# Reviewing a minibinder against a GCN5-related N-acetyltransferase

The target is a GCN5-related N-acetyltransferase from Bacillaceae, possibly one domain of the full protein.

Target sequence: MIREMKEEDLERVVEIVAANNPTLADLARCDISEGHRKETARFFVAEENRHVVGVMGYEKDRWGVQDIYWAIWLFVDPIWQRRGIATKLYGHIEEELRRLGCRKVYLDVGNESEHEAAIAFHKANGFVLEGYLRDYWSDGEDFLIFAKRLS

Starting binder, 63 residues: SKRLMHRVSRTVHRILLDDDEVTEEDFEMASSLVRSVLDHYPGFKDSPPYAEIQESFAEARRR

Backbone model:
Amino acid sequence: MIREMKEEDLERVVEIVAANNPTLADLARCDISEGHRKETARFFVAEENRHVVGVMGYEKDRWGVQDIYWAIWLFVDPIWQRRGIATKLYGHIEEELRRLGCRKVYLDVGNESEHEAAIAFHKANGFVLEGYLRDYWSDGEDFLIFAKRLS
Amino acid sequence: SKRLMHRVSRTVHRILLDDDEVTEEDFEMASSLVRSVLDHYPGFKDSPPYAEIQESFAEARRR
Repeated sequence: MIREMKEEDLERVVEIVAANNPTLADLARCDISEGHRKETARFFVAEENRHVVGVMGYEKDRWGVQDIYWAIWLFVDPIWQRRGIATKLYGHIEEELRRLGCRKVYLDVGNESEHEAAIAFHKANGFVLEGYLRDYWSDGEDFLIFAKRLS
Repeated sequence: SKRLMHRVSRTVHRILLDDDEVTEEDFEMASSLVRSVLDHYPGFKDSPPYAEIQESFAEARRR
């Protein structure tokens, strides 16, 4: 089941993020709680047997383009991976974005994640690599930007 | 990771400066995040994102 995140879910969501990449836990707590509280982002959770097992959100474009959104914070509990949960989360987000009149949705992937697995997943959901900025963050740390046209 | 450091700076800016009003709770949240990152990455203190963060705190206090 996919539902909107509640404040009560925050610690479990942070736990899921940390299980995938511990270095993101503190940023996730702050960024997700602020986006939720200030309503600058929307977050959704996947539930299995009354347990939150995945999270994904979206936010408006960083440059203010009205029909552009960014997908953020896609994580699934490692124990629950490879069961289509990420696909269900994205499907829900995409439906919401289409209702909002989204023209294109963007996301970025860091070098610290598994590039090949992330690339395969996003391509399977119709994303295309549109930006590949070599050494953007620092030498050896590239900035990869994926996009999917919705209208 | 420099990507992480830049993301932290952006989040601090949003916590402290995106709204007209900032609360003590906002300052505590932003401070806690920065402290946590410094504990894991001491070199963060010498980075441009850290300088931006200090400027965000200074600006927020003047409001």

The site spans a helical stretch of the target from P22 to K38, strand residues including E59 and D108, and loop residues including W137 and E141. The binder meets it mainly with its first two helices. Every structure and binding outcome here is a computer prediction, not a measurement.

Each mutant is built on the current lead, the best design so far, and compared with it. All changes are in the binder.

## L to F at position 4, V to M at position 8, L to F at position 33

These changes greatly weaken predicted binding. In helix 1, F4 adds contact with target L24, and M8 rests against target L27, which valine only grazed. In helix 2, F33 keeps target L27 and C30 but loses target D26. Three larger side chains around one leucine may crowd it. The starting design remains the current lead.

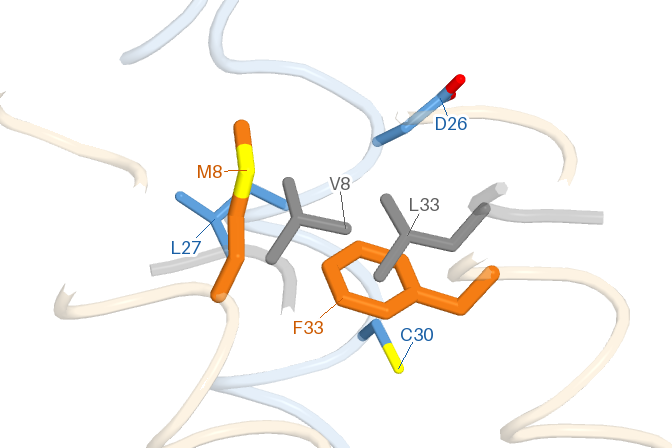
The changes L to F at 33 and V to M at 8 beside target D26, L27 and C30, with old side chains gray, new ones orange and target residues blue. In every panel, a dashed line is a polar contact in that particular model; the text counts only contacts that most of the models share.

## R to E at position 3, R to L at position 7, Y to L at position 41

My guess from the prediction is that this trio weakens binding. Binder R3, in helix 1, forms salt bridges with target D108 and E112; glutamate loses both and puts negative charge near target E141. L7 keeps target L27 but loses W73, and loop position 41 gives up a faint touch on target T23. The charge reversal is a plausible cause, though it is not isolated.

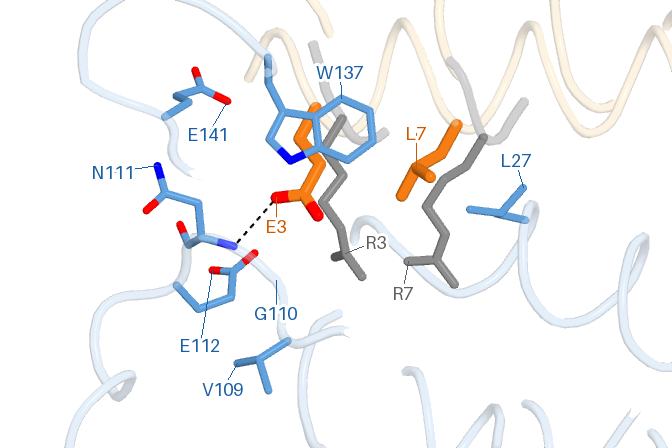
R to E at 3 and R to L at 7, with target L27, E112, W137 and E141.

## R to L at position 3, R to E at position 10, H to I at position 40

What these changes do to modelled binding is weaken it. Of the arginine's target partners, L3 retains only W137. In helix 1, E10 trades a salt bridge with target E59 for one with R62, while I40 in helix 2 gains target T23. The new contacts apparently cannot cover the losses.

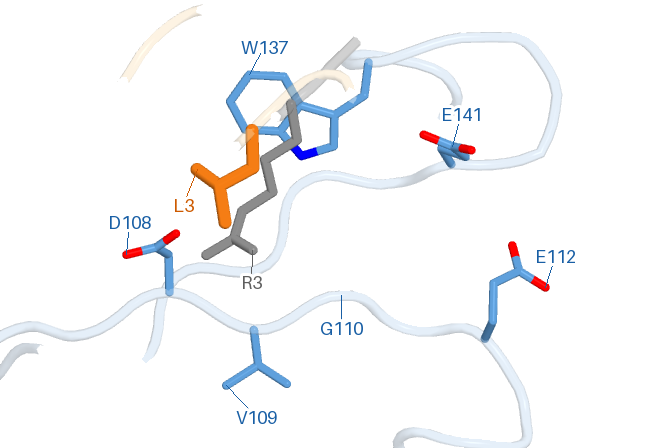
R to L at 3, with target D108, E112, W137 and E141.

## R to E at position 3, R to L at position 14, I to L at position 15

For this mutant, predicted affinity falls sharply, and no reliable bound arrangement emerges. In the current lead, binder R14 pairs with target D31 and E59, and binder I15 lies against target E34. Removing two helix 1 arginines from an acidic surface may be too much at once.

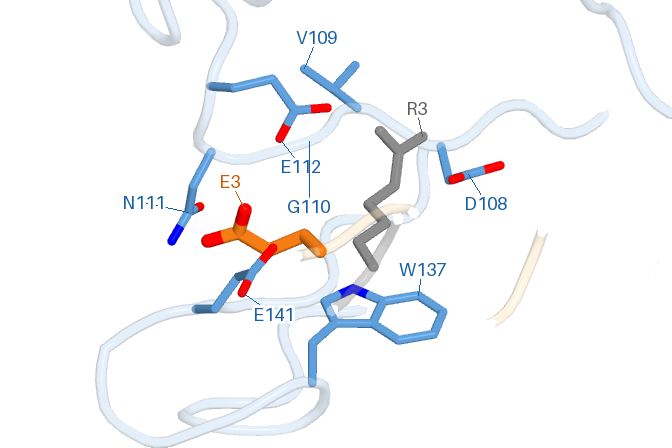
R to E at 3, laid onto the earlier design's pose, with target D108, E112 and E141.

## T to V at position 11, D to Q at position 26

This pair strengthens predicted binding and becomes the current lead. V11, in helix 1, gives up threonine's hydrogen bond to target D31 but still sits against L27, C30 and D31. Its similar shape and nonpolar surface may suit that patch. In helix 2, Q26 loses a salt bridge to target R37 but also removes a negative charge near target E34. Either change could be responsible.

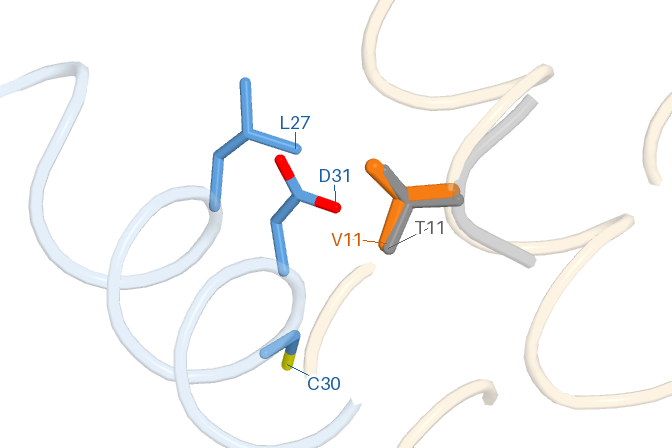
T to V at 11, with target L27, C30 and D31.

## S to L at position 1, L to Q at position 33

My guess, going by the model, is that these changes weaken binding severely, and the binder's placement becomes uncertain. Its terminal S1 had hydrogen-bonded to target E141, and its L33 had covered target D26, L27 and C30. Polar glutamine probably suits that partly greasy patch poorly.

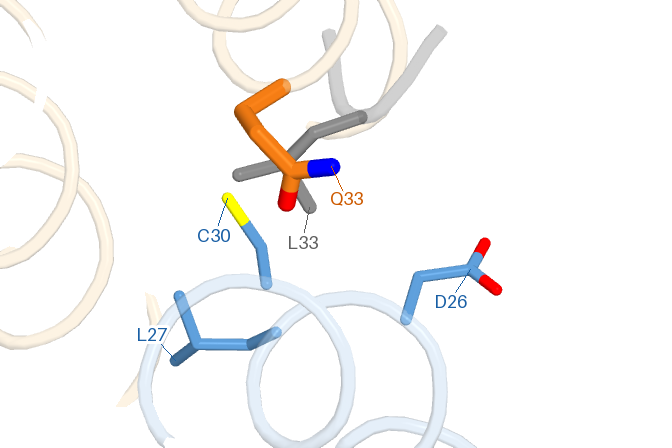
L to Q at 33, with target D26, L27 and C30.

## D to E at position 18, Y to L at position 50

The computed effect on binding is to weaken it. Loop position 18 only brushes target K38 with either acid, and position 50 in helix 3 has no lasting target contact. Elsewhere, binder R3 loses a hydrogen bond to the target D108 backbone and binder R14 gains one to target T40. The contacts offer no clear explanation.

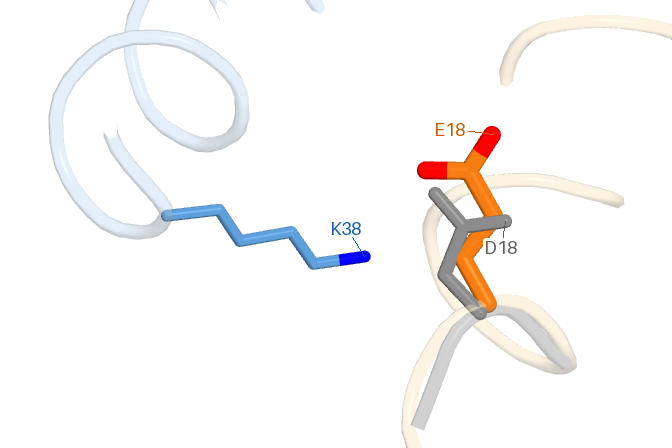
D to E at 18, with target K38.

## K to D at position 2, R to A at position 3, L to F at position 33

Expected affinity drops steeply for this mutant, which has no dependable pose. Binder K2, in helix 1, had rested on target W137 and S138. The changes add an acid near target E141, remove the arginine that pairs with target D108 and E112, and enlarge position 33. Any could contribute.

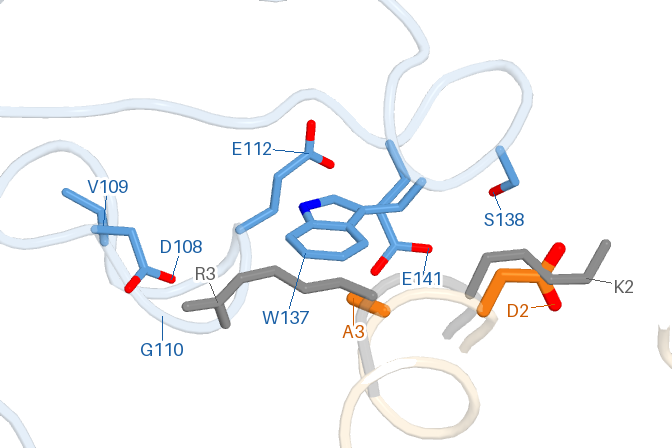
R to A at 3 and K to D at 2, with target D108, E112, W137 and E141.

## K to M at position 2, R to K at position 3, R to E at position 14

These changes leave predicted binding about unchanged, and the current lead stays. M2 preserves lysine's contacts, and K3 keeps the salt bridge to target D108, though not E112. E14 loses both salt bridges and sits near the like charge of target D31. That this is tolerated suggests position 14 need not be positive.

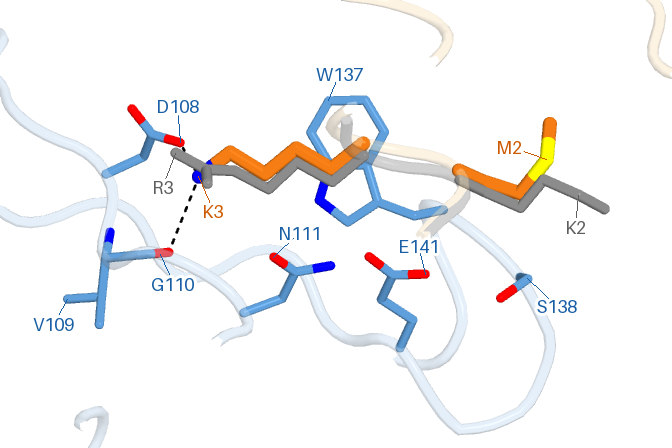
R to K at 3 and K to M at 2, with target D108, W137, S138 and E141.

## K to Y at position 2, D to E at position 19, L to V at position 33

My guess is that this set weakens binding greatly, as the model predicts. The pose shifts. Y2 lies on target W137 and E141 without the backbone hydrogen bond, loop residue E19 loses the salt bridge to target K38, and the shorter V33 no longer reaches target C30. Binder R3 also lets go of target D108, and new contacts between binder L4 and target W73 and F75 do not appear to compensate.

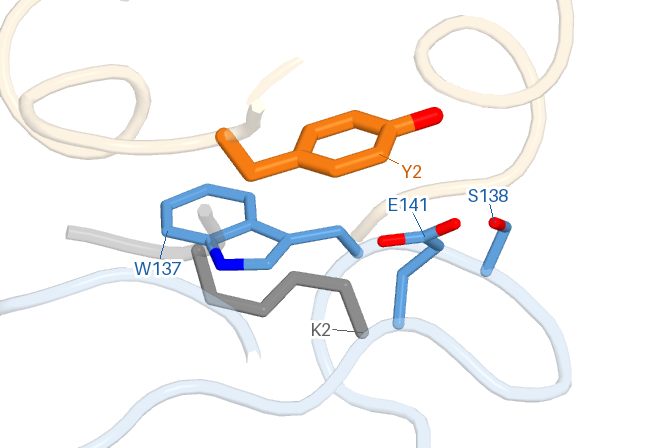
K to Y at 2, with the old binder laid onto the new pose, beside target W137, S138 and E141.

## H to S at position 6, S to Y at position 36

What this pair does to predicted binding is weaken it markedly, leaving no trustworthy pose. Binder H6, in helix 1, had leaned on target W137, and binder S36, in helix 2, had hydrogen-bonded to target D26. Serine may be too small for the first role, and tyrosine too bulky for the second.

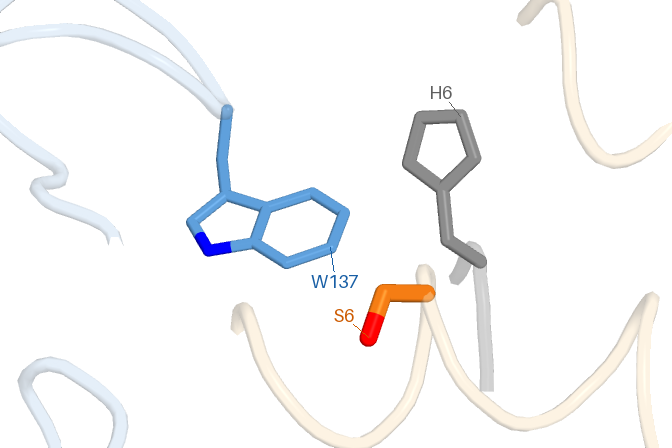
H to S at 6, laid onto the earlier design's pose, with target W137.

## K to I at position 2, R to K at position 3, L to E at position 4

Modelled affinity falls relative to the current lead. I2 keeps lysine's contacts, and E4 meets target L24. K3 holds target D108 and W137 but loses E112 and the backbone hydrogen bonds. Since an earlier K3 mutant holds level, the cost may also come from placing a charge against leucine.

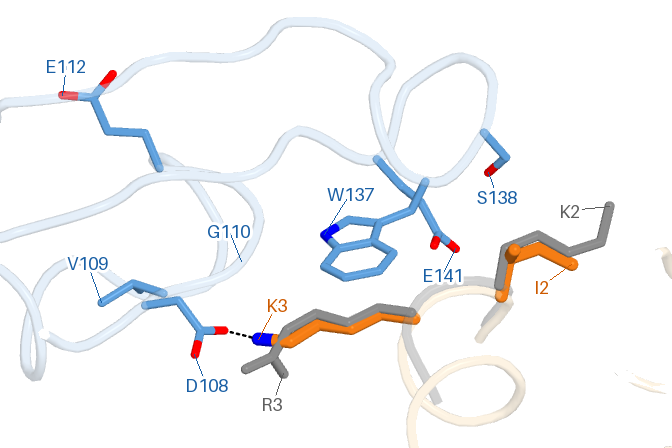
R to K at 3 and K to I at 2, with target D108, E112, W137 and E141.

## K to A at position 2, R to M at position 14, S to T at position 32

These changes strengthen predicted binding, and all three carry forward in the current lead. A2 keeps target W137 and the backbone hydrogen bond to E141, so a long side chain seems unnecessary there. M14 exchanges its salt bridges for packing against target E34 and K38, while binder R7 gains a salt bridge to target D31, perhaps taking over that role. T32, in helix 2, makes no stable target contact.

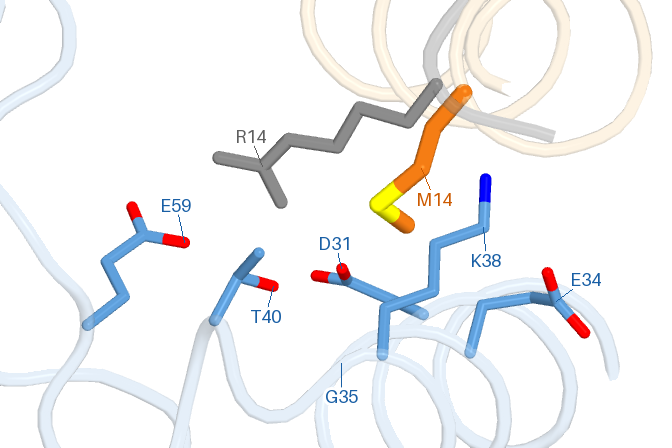
R to M at 14, with target D31, E34, K38 and E59.

## H to M at position 6, D to W at position 18

My guess from the computed result is that this pair weakens binding. M6 still touches target W137, though without a ring. W18 replaces a salt bridge to target K38 with packing on K38 and T40, and binder M14 loses its backbone hydrogen bond to that lysine. Bulk may be a poor substitute for charge here.

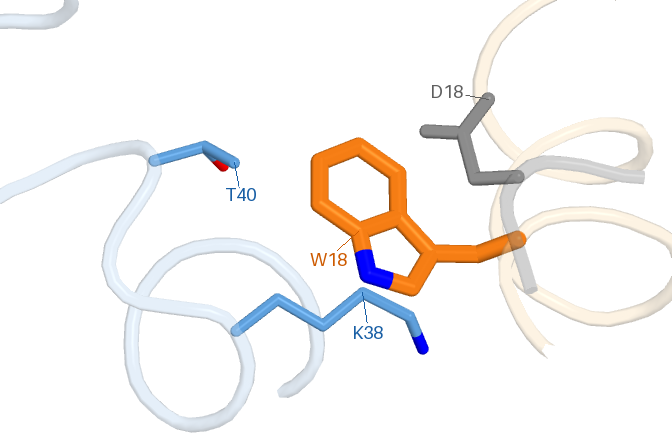
D to W at 18, with target K38 and T40.

## R to Y at position 3, R to L at position 7, R to Q at position 10

The predicted effect on binding is a large weakening. Y3 hydrogen-bonds to target D108 but cannot form a salt bridge. L7 loses its pairing with target D31 and E59, and Q10 loses E59 too. Stripping three positive charges from this face of helix 1 probably leaves those acids poorly matched.

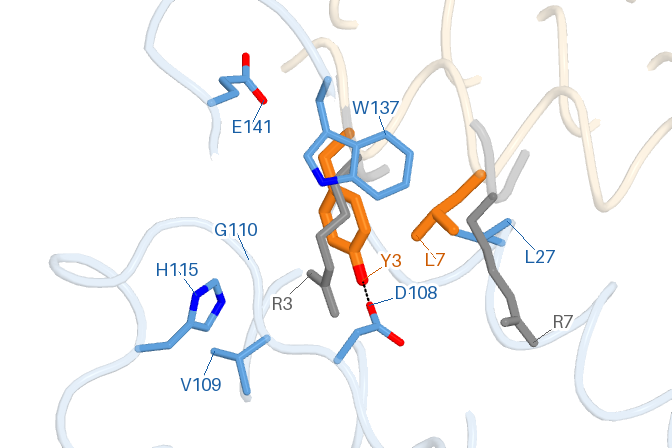
R to Y at 3 and R to L at 7, with target L27, D108, W137 and E141.

## D to E at position 18, V to T at position 37, A to R at position 51

Predicted affinity rises, and this mutant becomes the current lead. E18 keeps the salt bridge to target K38. Neither T37 in helix 2 nor R51 in helix 3 holds a target contact, though binder M29 gains packing on target E34. The contacts do not settle the cause, and E18 also appears in an earlier, weaker-ranked mutant.

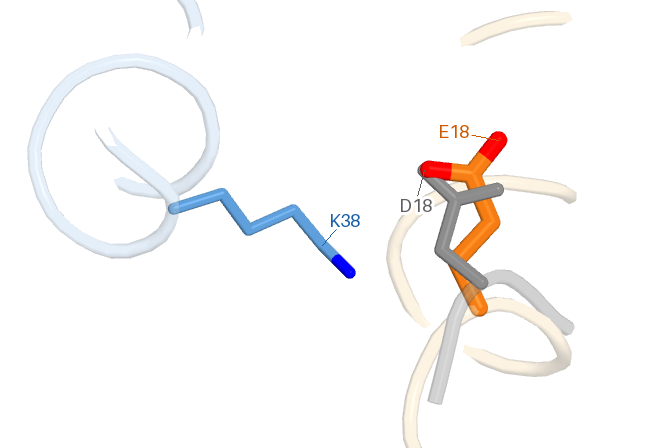
D to E at 18, with target K38.

## R to K at position 3, D to T at position 19, S to A at position 36

These changes weaken modelled binding. K3 keeps the salt bridge to target D108 but loses the hydrogen bond to its backbone, and the contact with G110. T19 swaps salt bridges with target R37 and K38 for a hydrogen bond to K38, and A36 cannot hydrogen-bond to target D26. Several small polar losses may add up.

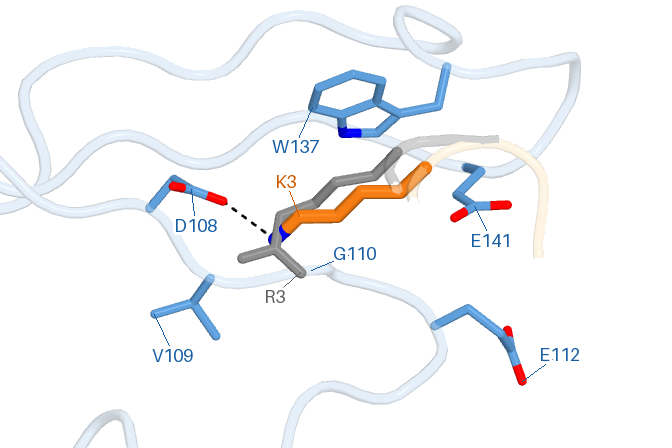
R to K at 3, with target D108, G110, W137 and E141.

## V to H at position 11, Y to R at position 41

My guess, following the prediction, is that this pair weakens binding substantially. H11 loses target C30, and R41 loses tyrosine's light touch on target T23. Binder R7 also parts from target D31. A larger, polar ring at position 11 may disturb the fit of helix 1.

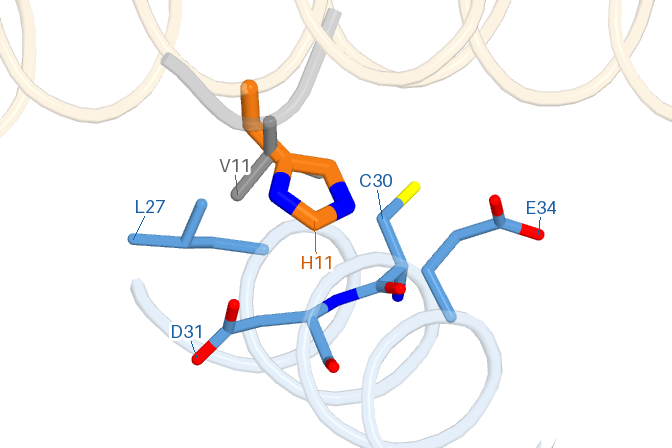
V to H at 11, with target L27, C30, D31 and E34.

## The final design

The best design is the current lead, carrying A2, V11, M14, E18, Q26, T32, T37 and R51. It is predicted to bind far better than the start, with a confidently modelled interface.

Final sequence: SARLMHRVSRVVHMILLEDDEVTEEQFEMASTLVRSTLDHYPGFKDSPPYREIQESFAEARRR

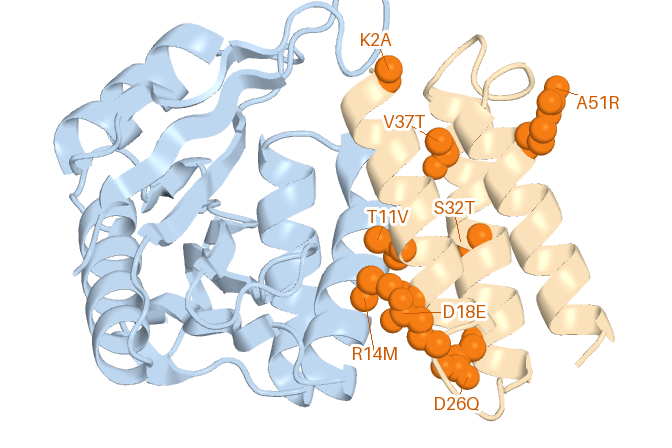
The final complex, with the target pale blue, the binder pale orange and side chains that differ from the start as orange spheres.

## What this target wants

Every mutant combines changes, so these preferences are inferences. The predictions favor positive charge along helix 1: binder R3 against target D108, R7 against D31 and E59, and R10 against E59. Lysine at position 3 at best holds level, and every mutant with a neutral or acidic residue there fares worse.

They also favor compact nonpolar side chains, binder V11 and L33, over target L27 and C30. Every mutant replacing L33, whether with something larger, smaller or polar, ranks far lower. Binder H6 is worth keeping against target W137, as are acids at binder positions 18 and 19 near target K38, and binder S36 for its hydrogen bond to target D26.

Positions 2 and 14 have more freedom, with alanine and methionine in the best design. The predictions argue against crowding target L27, putting bulky aromatics at binder positions 18 or 36, and removing several helix 1 arginines together.